Substitutions in a minibinder against a cyanobacterial AraC family regulator

Target, an AraC family transcriptional regulator from Cyanophyceae, possibly a single domain: MTDQPSLFLKKEWQDITVEYGLLESVGDFEFAMPKHAISVAFIPHDRVTWSVDGRKQTTALPAGSAFLYSDREFVWHHREKASEYVTLYLDPDYLKQTAVENNLPSETRLTHRVIFPDPTITQVTH

Starting design, a 77-residue minibinder: SSSALSFLIALVVKLAYAPLNGISYKETVKIAAEKVENSDLSEEFKEDFREFEKEILKSDEKDFRKAFRKAAEKVLG

Computed backbone of the complex, before any changes:
Amino acid sequence: MTDQPSLFLKKEWQDITVEYGLLESVGDFEFAMPKHAISVAFIPHDRVTWSVDGRKQTTALPAGSAFLYSDREFVWHHREKASEYVTLYLDPDYLKQTAVENNLPSETRLTHRVIFPDPTITQVTH
Amino acid sequence: SSSALSFLIALVVKLAYAPLNGISYKETVKIAAEKVENSDLSEEFKEDFREFEKEILKSDEKDFRKAFRKAAEKVLG
Repeated sequence: MTDQPSLFLKKEWQDITVEYGLLESVGDFEFAMPKHAISVAFIPHDRVTWSVDGRKQTTALPAGSAFLYSDREFVWHHREKASEYVTLYLDPDYLKQTAVENNLPSETRLTHRVIFPDPTITQVTH
Repeated sequence: SSSALSFLIALVVKLAYAPLNGISYKETVKIAAEKVENSDLSEEFKEDFREFEKEILKSDEKDFRKAFRKAAEKVLG
């Protein structure tokens, strides 16, 4: 039911909290994020299903995809394999600004919860 | 202030798909370390990121996740 990671790193600095871990269990999980956050998948998932406020969505989640979370938002989540991830716990204003600067939607509402890596993002590294 | 955190998000995203695009994870971490050093992030964060970078750069792992796990354990432990 609740998701309990094996943590490689969780540390709070003055400006940012970073969590890097592995969720080995599969199936259905429910949680509420303690702060506004962005979580980035380090491994791909062919299929994840998630629901906030009773609205289910199913999508593929390539490596580099990000999930956006609002403070104390209750989330149901289904995954078919272990998840390795990094989560950054951020001020809401930073989250919006970061989304804009990384060509992500500026909204942190339900319809813009998952942000996928774009093939054009790979060209920015040049 | 806020721009420092934005490039950390971009770093994490780039690292997550770097192997798919042939981008060196060491080079990505080097770029991030430069931006961290020139940022207004706390000195404690800068010190920890320097140690993380040191561990990443000396790793002989091809899989960035193994290198990152080892480096994270070293910085914490």

At the outset, binder helix 1 lies across a hydrophobic patch that includes target Ile38, Val40, Phe42, Leu90 and Tyr94. Helix 3 meets target Lys11 and Trp13, and helix 4 reaches target Phe8, Leu9, Tyr20 and Glu84. All structures and effects here come from computation, and none is measured. Each variant is compared with the working design, the best so far. Residues are the binder's unless marked as the target's.

Variant 1. The predicted effect of p.Leu5Val, p.Ala16Trp and p.Tyr17Val on binding is detrimental. No reliable pose emerges. In the starting design, Leu5 rests against target Ile16, Leu90 and Tyr94, Ala16 against target Phe42, and Tyr17 against target Pro117. Valine may fall short at position 5, or tryptophan may crowd position 16, but the substitutions cannot be separated.

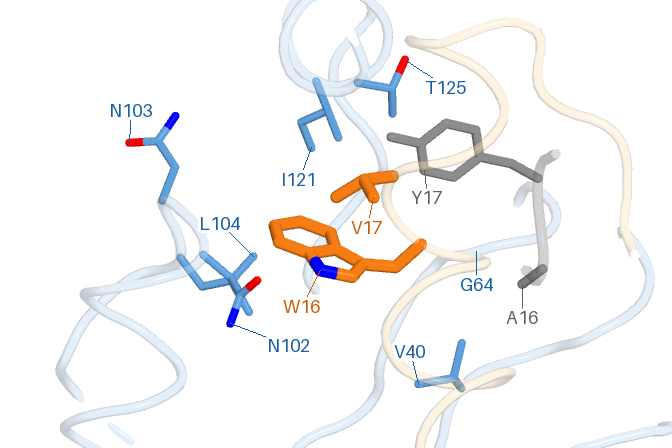
p.Ala16Trp and p.Tyr17Val overlaid on the earlier pose near target Val40, Gly64 and Ile121, with old side chains gray, new ones orange and target residues blue. These views use one predicted model apiece and draw its polar contacts as dashes; some don't hold up in repeat predictions, and the text doesn't count them.

Variant 2. Predicted binding after p.Leu5Pro, p.Val12Ala and p.Asp48Glu deteriorates sharply. The binder cannot be placed with confidence. Proline tends to disrupt helices, alanine offers less than Val12 to target Val40 and Val86, and glutamate lengthens a side chain that already pairs with target Lys11 and hydrogen-bonds to target Trp13. Any of these could contribute.

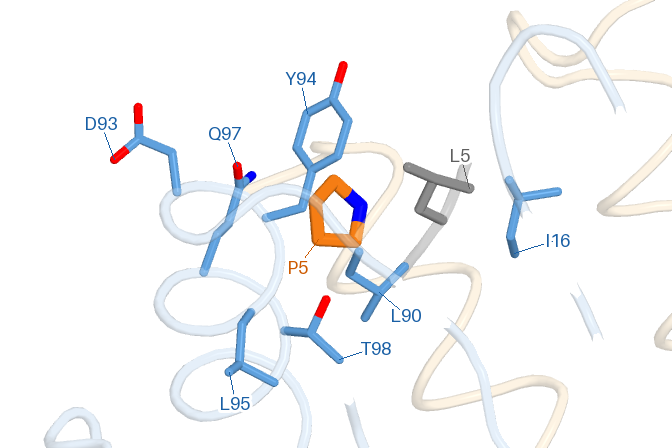
p.Leu5Pro overlaid on the earlier pose, with target Ile16, Leu90 and Tyr94.

Variant 3. With p.Arg69Met, modelled binding suffers severely. Arg69 lies against target Phe8 and forms a salt bridge with target Glu84, whereas the variant has no dependable pose. Methionine keeps a long, flexible chain but has no charge, which suggests that the ion pair helps anchor helix 4.

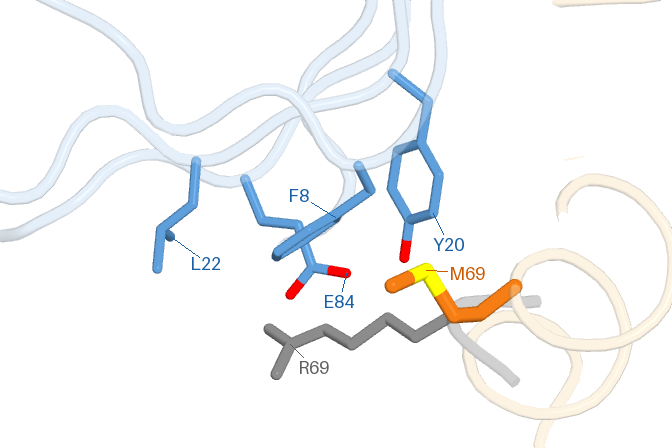
p.Arg69Met, with target Phe8, Tyr20, Leu22 and Glu84.

Variant 4. The computed effect of p.Ser2Leu on binding is favorable. Leucine keeps serine's contacts with target Tyr94 and Gln97 but gives up the hydrogen bond to the latter, which therefore seems dispensable. Elsewhere, Ser6 gains a hydrogen bond to target Thr98 and Phe68 reaches target Val86, while Arg69 shifts from target Phe8 to target Leu7. The benefit may reflect this resettling as much as leucine's larger nonpolar surface. This becomes the working design.

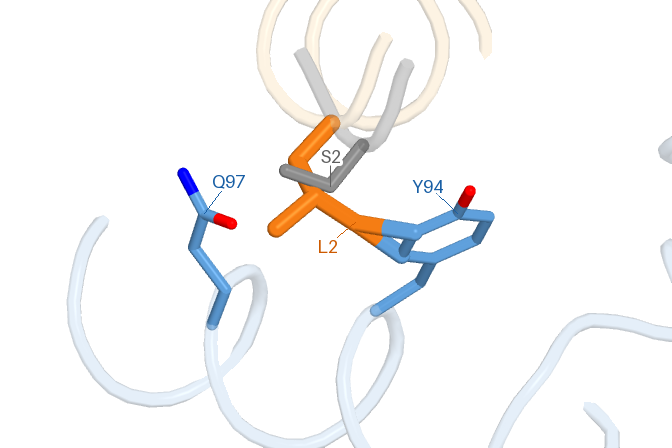
p.Ser2Leu, with target Tyr94 and Gln97.

Variant 5. After p.Ser6Gly, p.Val12Ile and p.Ala72Leu, predicted binding deteriorates. Glycine, a poor helix former, loses the hydrogen bonds from Ser6 to target Thr98 and Glu101. Ile12 keeps target Val40 but trades target Phe42 and Val86 for target Leu88. Leu72 meets target Tyr20, where alanine only grazed target Leu9. The added bulk evidently brings no net benefit alongside the glycine.

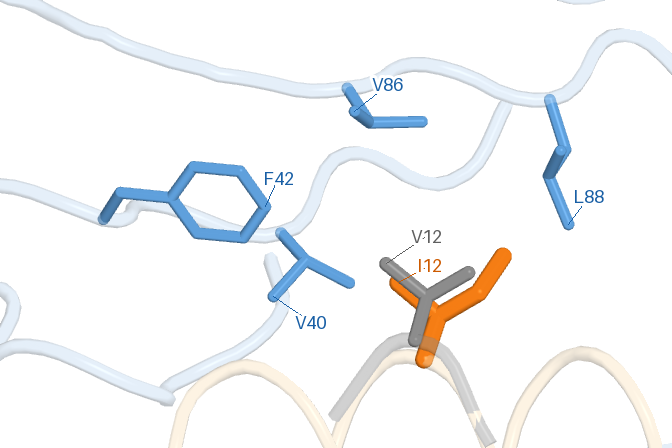
p.Val12Ile, with target Val40, Phe42, Val86 and Leu88.

Variant 6. With p.Val13Ala, modelled binding is essentially unaffected. Valine sits against target Val40, while alanine only brushes target Val40 and Gly64. That packing appears to contribute little, or alanine's preference for helices offsets its loss. The working design keeps valine.

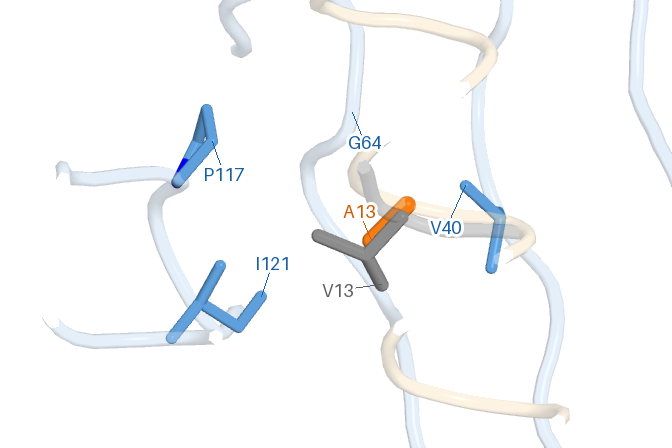
p.Val13Ala, with target Val40, Gly64, Pro117 and Ile121.

Variant 7. The predicted effect of p.Leu2Gly, p.Phe68Tyr and p.Leu76Asn on binding is favorable. Gly2 gives up leucine's packing against target Tyr94 and Gln97. Tyr68 retains target Tyr20 and Phe42 but leaves target Val86. Asn76 stays against target Leu9 and exchanges contact with target Trp13 for a hydrogen bond to the backbone of target Lys10. An amide suits the exposed backbone of a strand, although this variant cannot assign the credit. All three substitutions enter the working design.

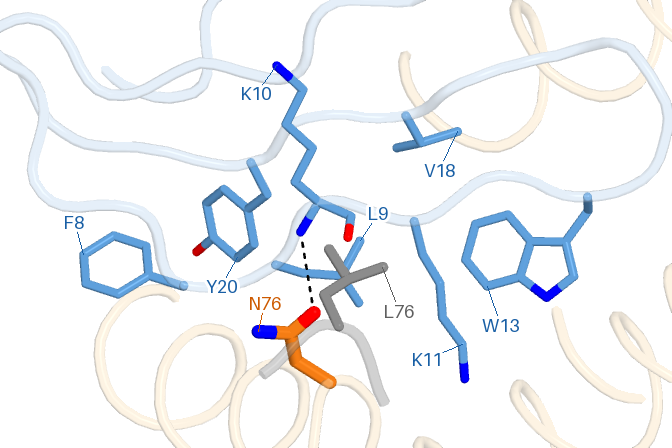
p.Leu76Asn, with target Leu9, Lys10, Lys11 and Trp13.

Variant 8. Computed binding after p.Val13Ala, p.Phe45Leu and p.Phe64Tyr improves. Ala13 keeps target Gly64 but loses target Val40. Leu45 rests on target Trp13 as phenylalanine did, and position 64 remains at the fringe of target Phe42. These local changes explain little. Farther off, Arg65 swaps a hydrogen bond to the backbone of target Phe42 for a salt bridge with target Glu84, and Ala72 reaches target Phe8, so helix 4 may be better seated. This is the new working design.

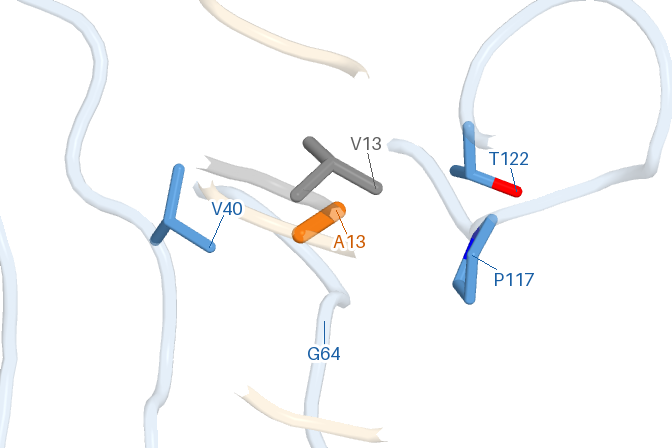
p.Val13Ala, with target Val40, Gly64, Pro117 and Thr122.

Variant 9. With p.Tyr68Leu, p.Glu73Ile and p.Asn76Tyr, predicted binding suffers badly. No convincing pose remains. In the working design, Tyr68 lies against target Tyr20 and Phe42, Glu73 makes a backbone-to-backbone hydrogen bond with target Phe8, and Asn76 bonds to the backbone of target Lys10. Removing an aromatic ring and the amide together may unseat helix 4.

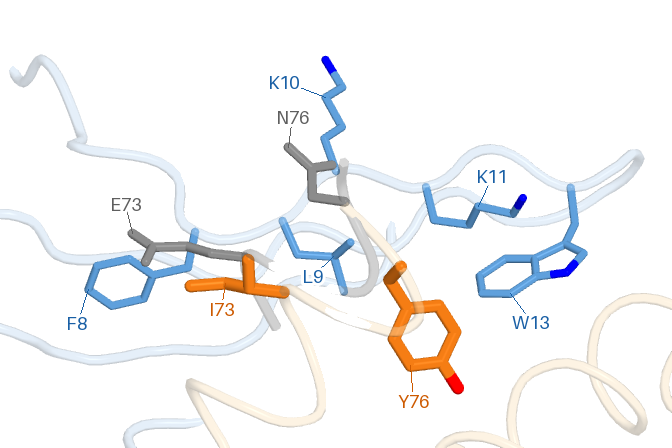
p.Asn76Tyr and p.Glu73Ile, with target Phe8, Leu9, Lys10 and Lys11.

Variant 10. The modelled effect of p.Ala72Ile on binding is strongly detrimental. Alanine nestles among target Phe8, Leu9 and Tyr20, and isoleucine keeps only the last two. Tyr68 also parts from target Tyr20, Leu15 from target Phe42, and Arg69 loses its salt bridge with target Glu84. A larger side chain probably wedges helix 4 away, a reading compatible with the leucine in variant 5.

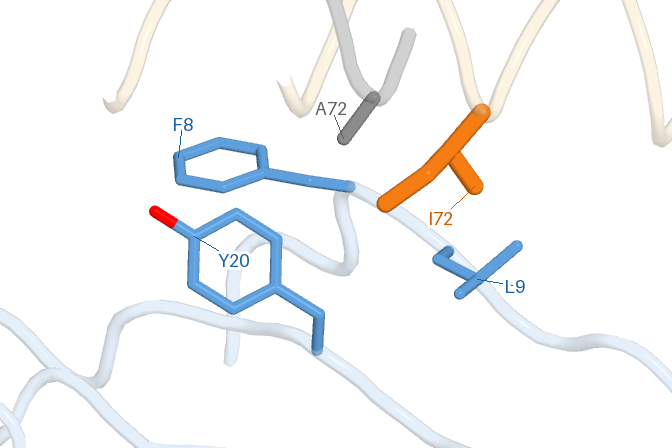
p.Ala72Ile, with target Phe8, Leu9 and Tyr20.

Variant 11. Following p.Ser6Ala, p.Ile9Met and p.Tyr17Phe, predicted binding deteriorates. Position 6 has no stable target contact before or after, Met9 meets target Ile38 as isoleucine did, and Phe17 adds target Gly64 to its contacts with target Ala63 and Pro117. These changes do not explain the decline. Leu15 leaves target Phe42 and Ala72 leaves target Leu9, hinting at a wider shift.

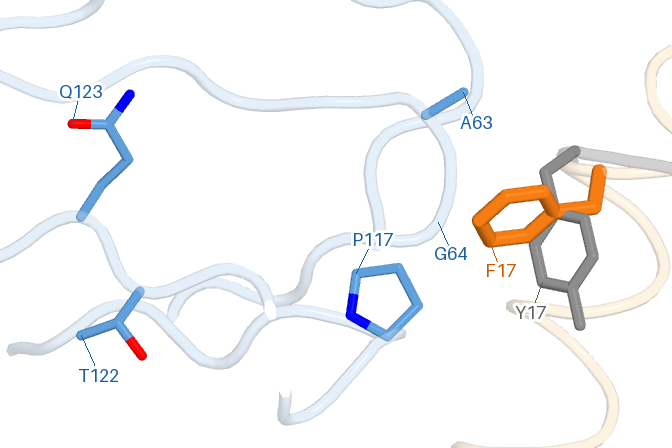
p.Tyr17Phe, with target Ala63, Gly64 and Pro117.

Variant 12. With p.Ala4Leu, p.Leu8His and p.Arg65Ser, computed binding suffers greatly. The pose becomes uncertain. Ala4 and Leu8 have only glancing target contacts in the working design, whereas Arg65 lies along target Ile43 and pairs with target Glu84. Serine has neither the reach nor the charge, making it a plausible cause, though a polar histidine near target Ile16 and Leu88 could also hurt.

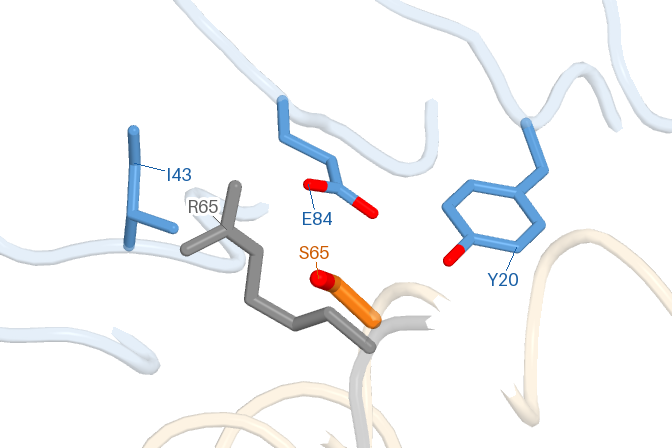
p.Arg65Ser overlaid on the earlier pose, with target Tyr20, Ile43 and Glu84.

Variant 13. The predicted effect of p.Leu5Phe, p.Phe7Tyr and p.Leu45Glu on binding is severely detrimental. No trustworthy complex is obtained. Leu5 fits among target Ile38, Leu90 and Tyr94, where a rigid ring may be too large. Glutamate puts a charge where Leu45 covers target Trp13. Phe7 has no lasting target contact to lose, so the other two substitutions are the likelier causes.

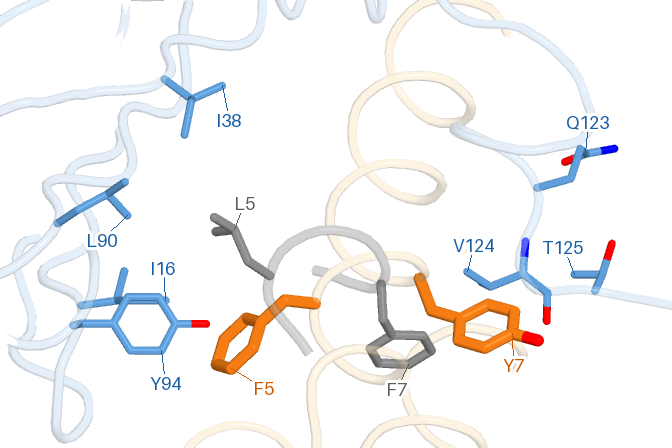
p.Leu5Phe and p.Phe7Tyr overlaid on the earlier pose, with target Ile38, Leu90, Tyr94 and Val124.

Variant 14. Modelled binding after p.Ala16Tyr, p.Lys35Tyr and p.Asn76Leu deteriorates steeply. Again the binder's placement is unresolved. Tyrosine may not fit where Ala16 meets target Phe42, echoing the tryptophan in variant 1, and leucine cannot reproduce the side-chain hydrogen bonding of Asn76. Lys35 only skims target His126 in the working design.

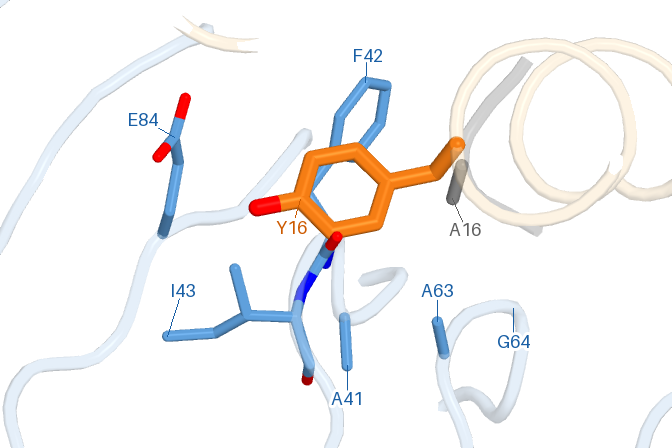
p.Ala16Tyr overlaid on the earlier pose, with target Ala41, Phe42, Ile43 and Ala63.

Variant 15. With p.Val12Ala, p.Ala13Val and p.Tyr17Val, predicted binding is about unchanged. Ala12 keeps target Val40 and Val86 but loses target Phe42, while Val13 adds target Val40 and Ile121. Val17 retains target Ala63 and trades target Pro117 for target Thr122. Bulk gained at position 13 may compensate for bulk lost beside it. The working design is retained.

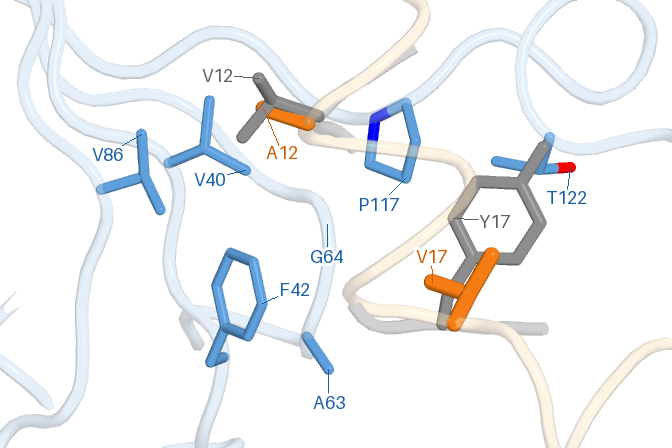
p.Tyr17Val and p.Val12Ala, with target Val40, Phe42, Ala63 and Pro117.

Variant 16. The computed effect of p.Asn76Leu on binding is detrimental. Leucine moves against target Lys11, giving up target Phe8 and Leu9 and the hydrogen bond to the backbone of target Lys10. Arg69 and Ala72 also lose target Phe8, and Tyr68 loses target Tyr20, despite a new salt bridge from Glu44 to target Lys11. This isolated reversal suggests that asparagine helps hold helix 4 in register.

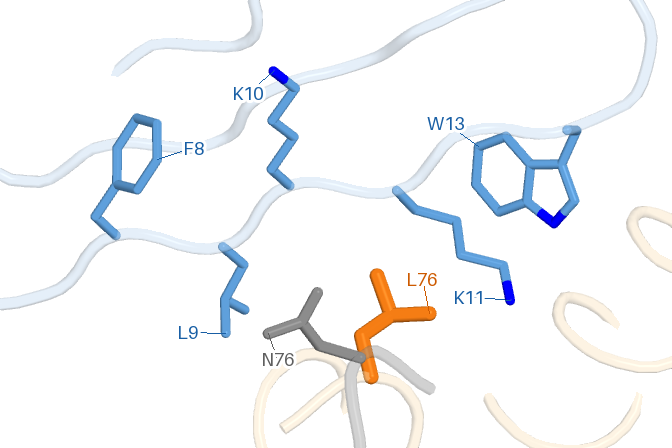
p.Asn76Leu, with target Phe8, Leu9, Lys10 and Lys11.

The best design overall is variant 8, with a confidently modelled interface and far better predicted binding than the start. Relative to the starting design, it carries p.Ser2Gly, p.Val13Ala, p.Phe45Leu, p.Phe64Tyr, p.Phe68Tyr and p.Leu76Asn.

Final design: SGSALSFLIALVAKLAYAPLNGISYKETVKIAAEKVENSDLSEELKEDFREFEKEILKSDEKDYRKAYRKAAEKVNG

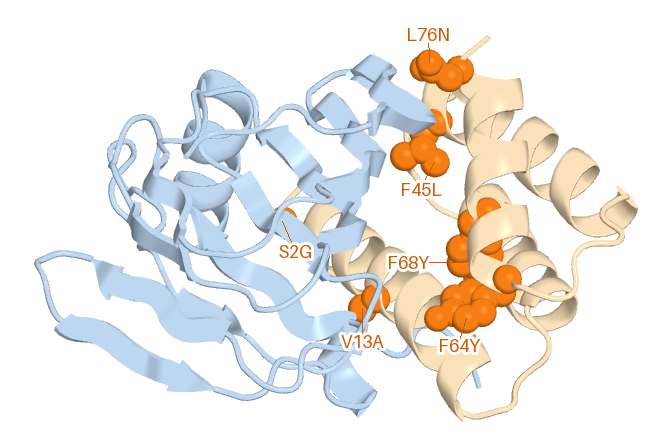
The whole final complex, with the target pale blue, the binder pale orange and side chains that differ from the start as orange spheres.

The predictions favor a closely seated helix 4, where single substitutions give the clearest evidence: positively charged Arg69 opposite target Glu84, small Ala72 among target Phe8, Leu9 and Tyr20, and the Asn76 amide at the backbone of target Lys10. Removing that charge, adding bulk at 72 or replacing the amide with leucine each weakens predicted binding.

Combined substitutions support the rest more tentatively. The predictions favor Arg65 as another partner for target Glu84, an aromatic residue at 68 against target Tyr20 and Phe42, and a nonpolar residue at 45 over target Trp13, with Asp48 pairing with target Lys11. On helix 1, they favor leucine at 5 among target Ile38, Leu90 and Tyr94, modest aliphatic side chains at 9, 12 and 13, and alanine at 16 against target Phe42. Positions 2, 13 and 17 appear more tolerant. Proline or a change of size at 5, large rings at 16 and a charge at 45 occur only in variants predicted to bind less well, and are best avoided.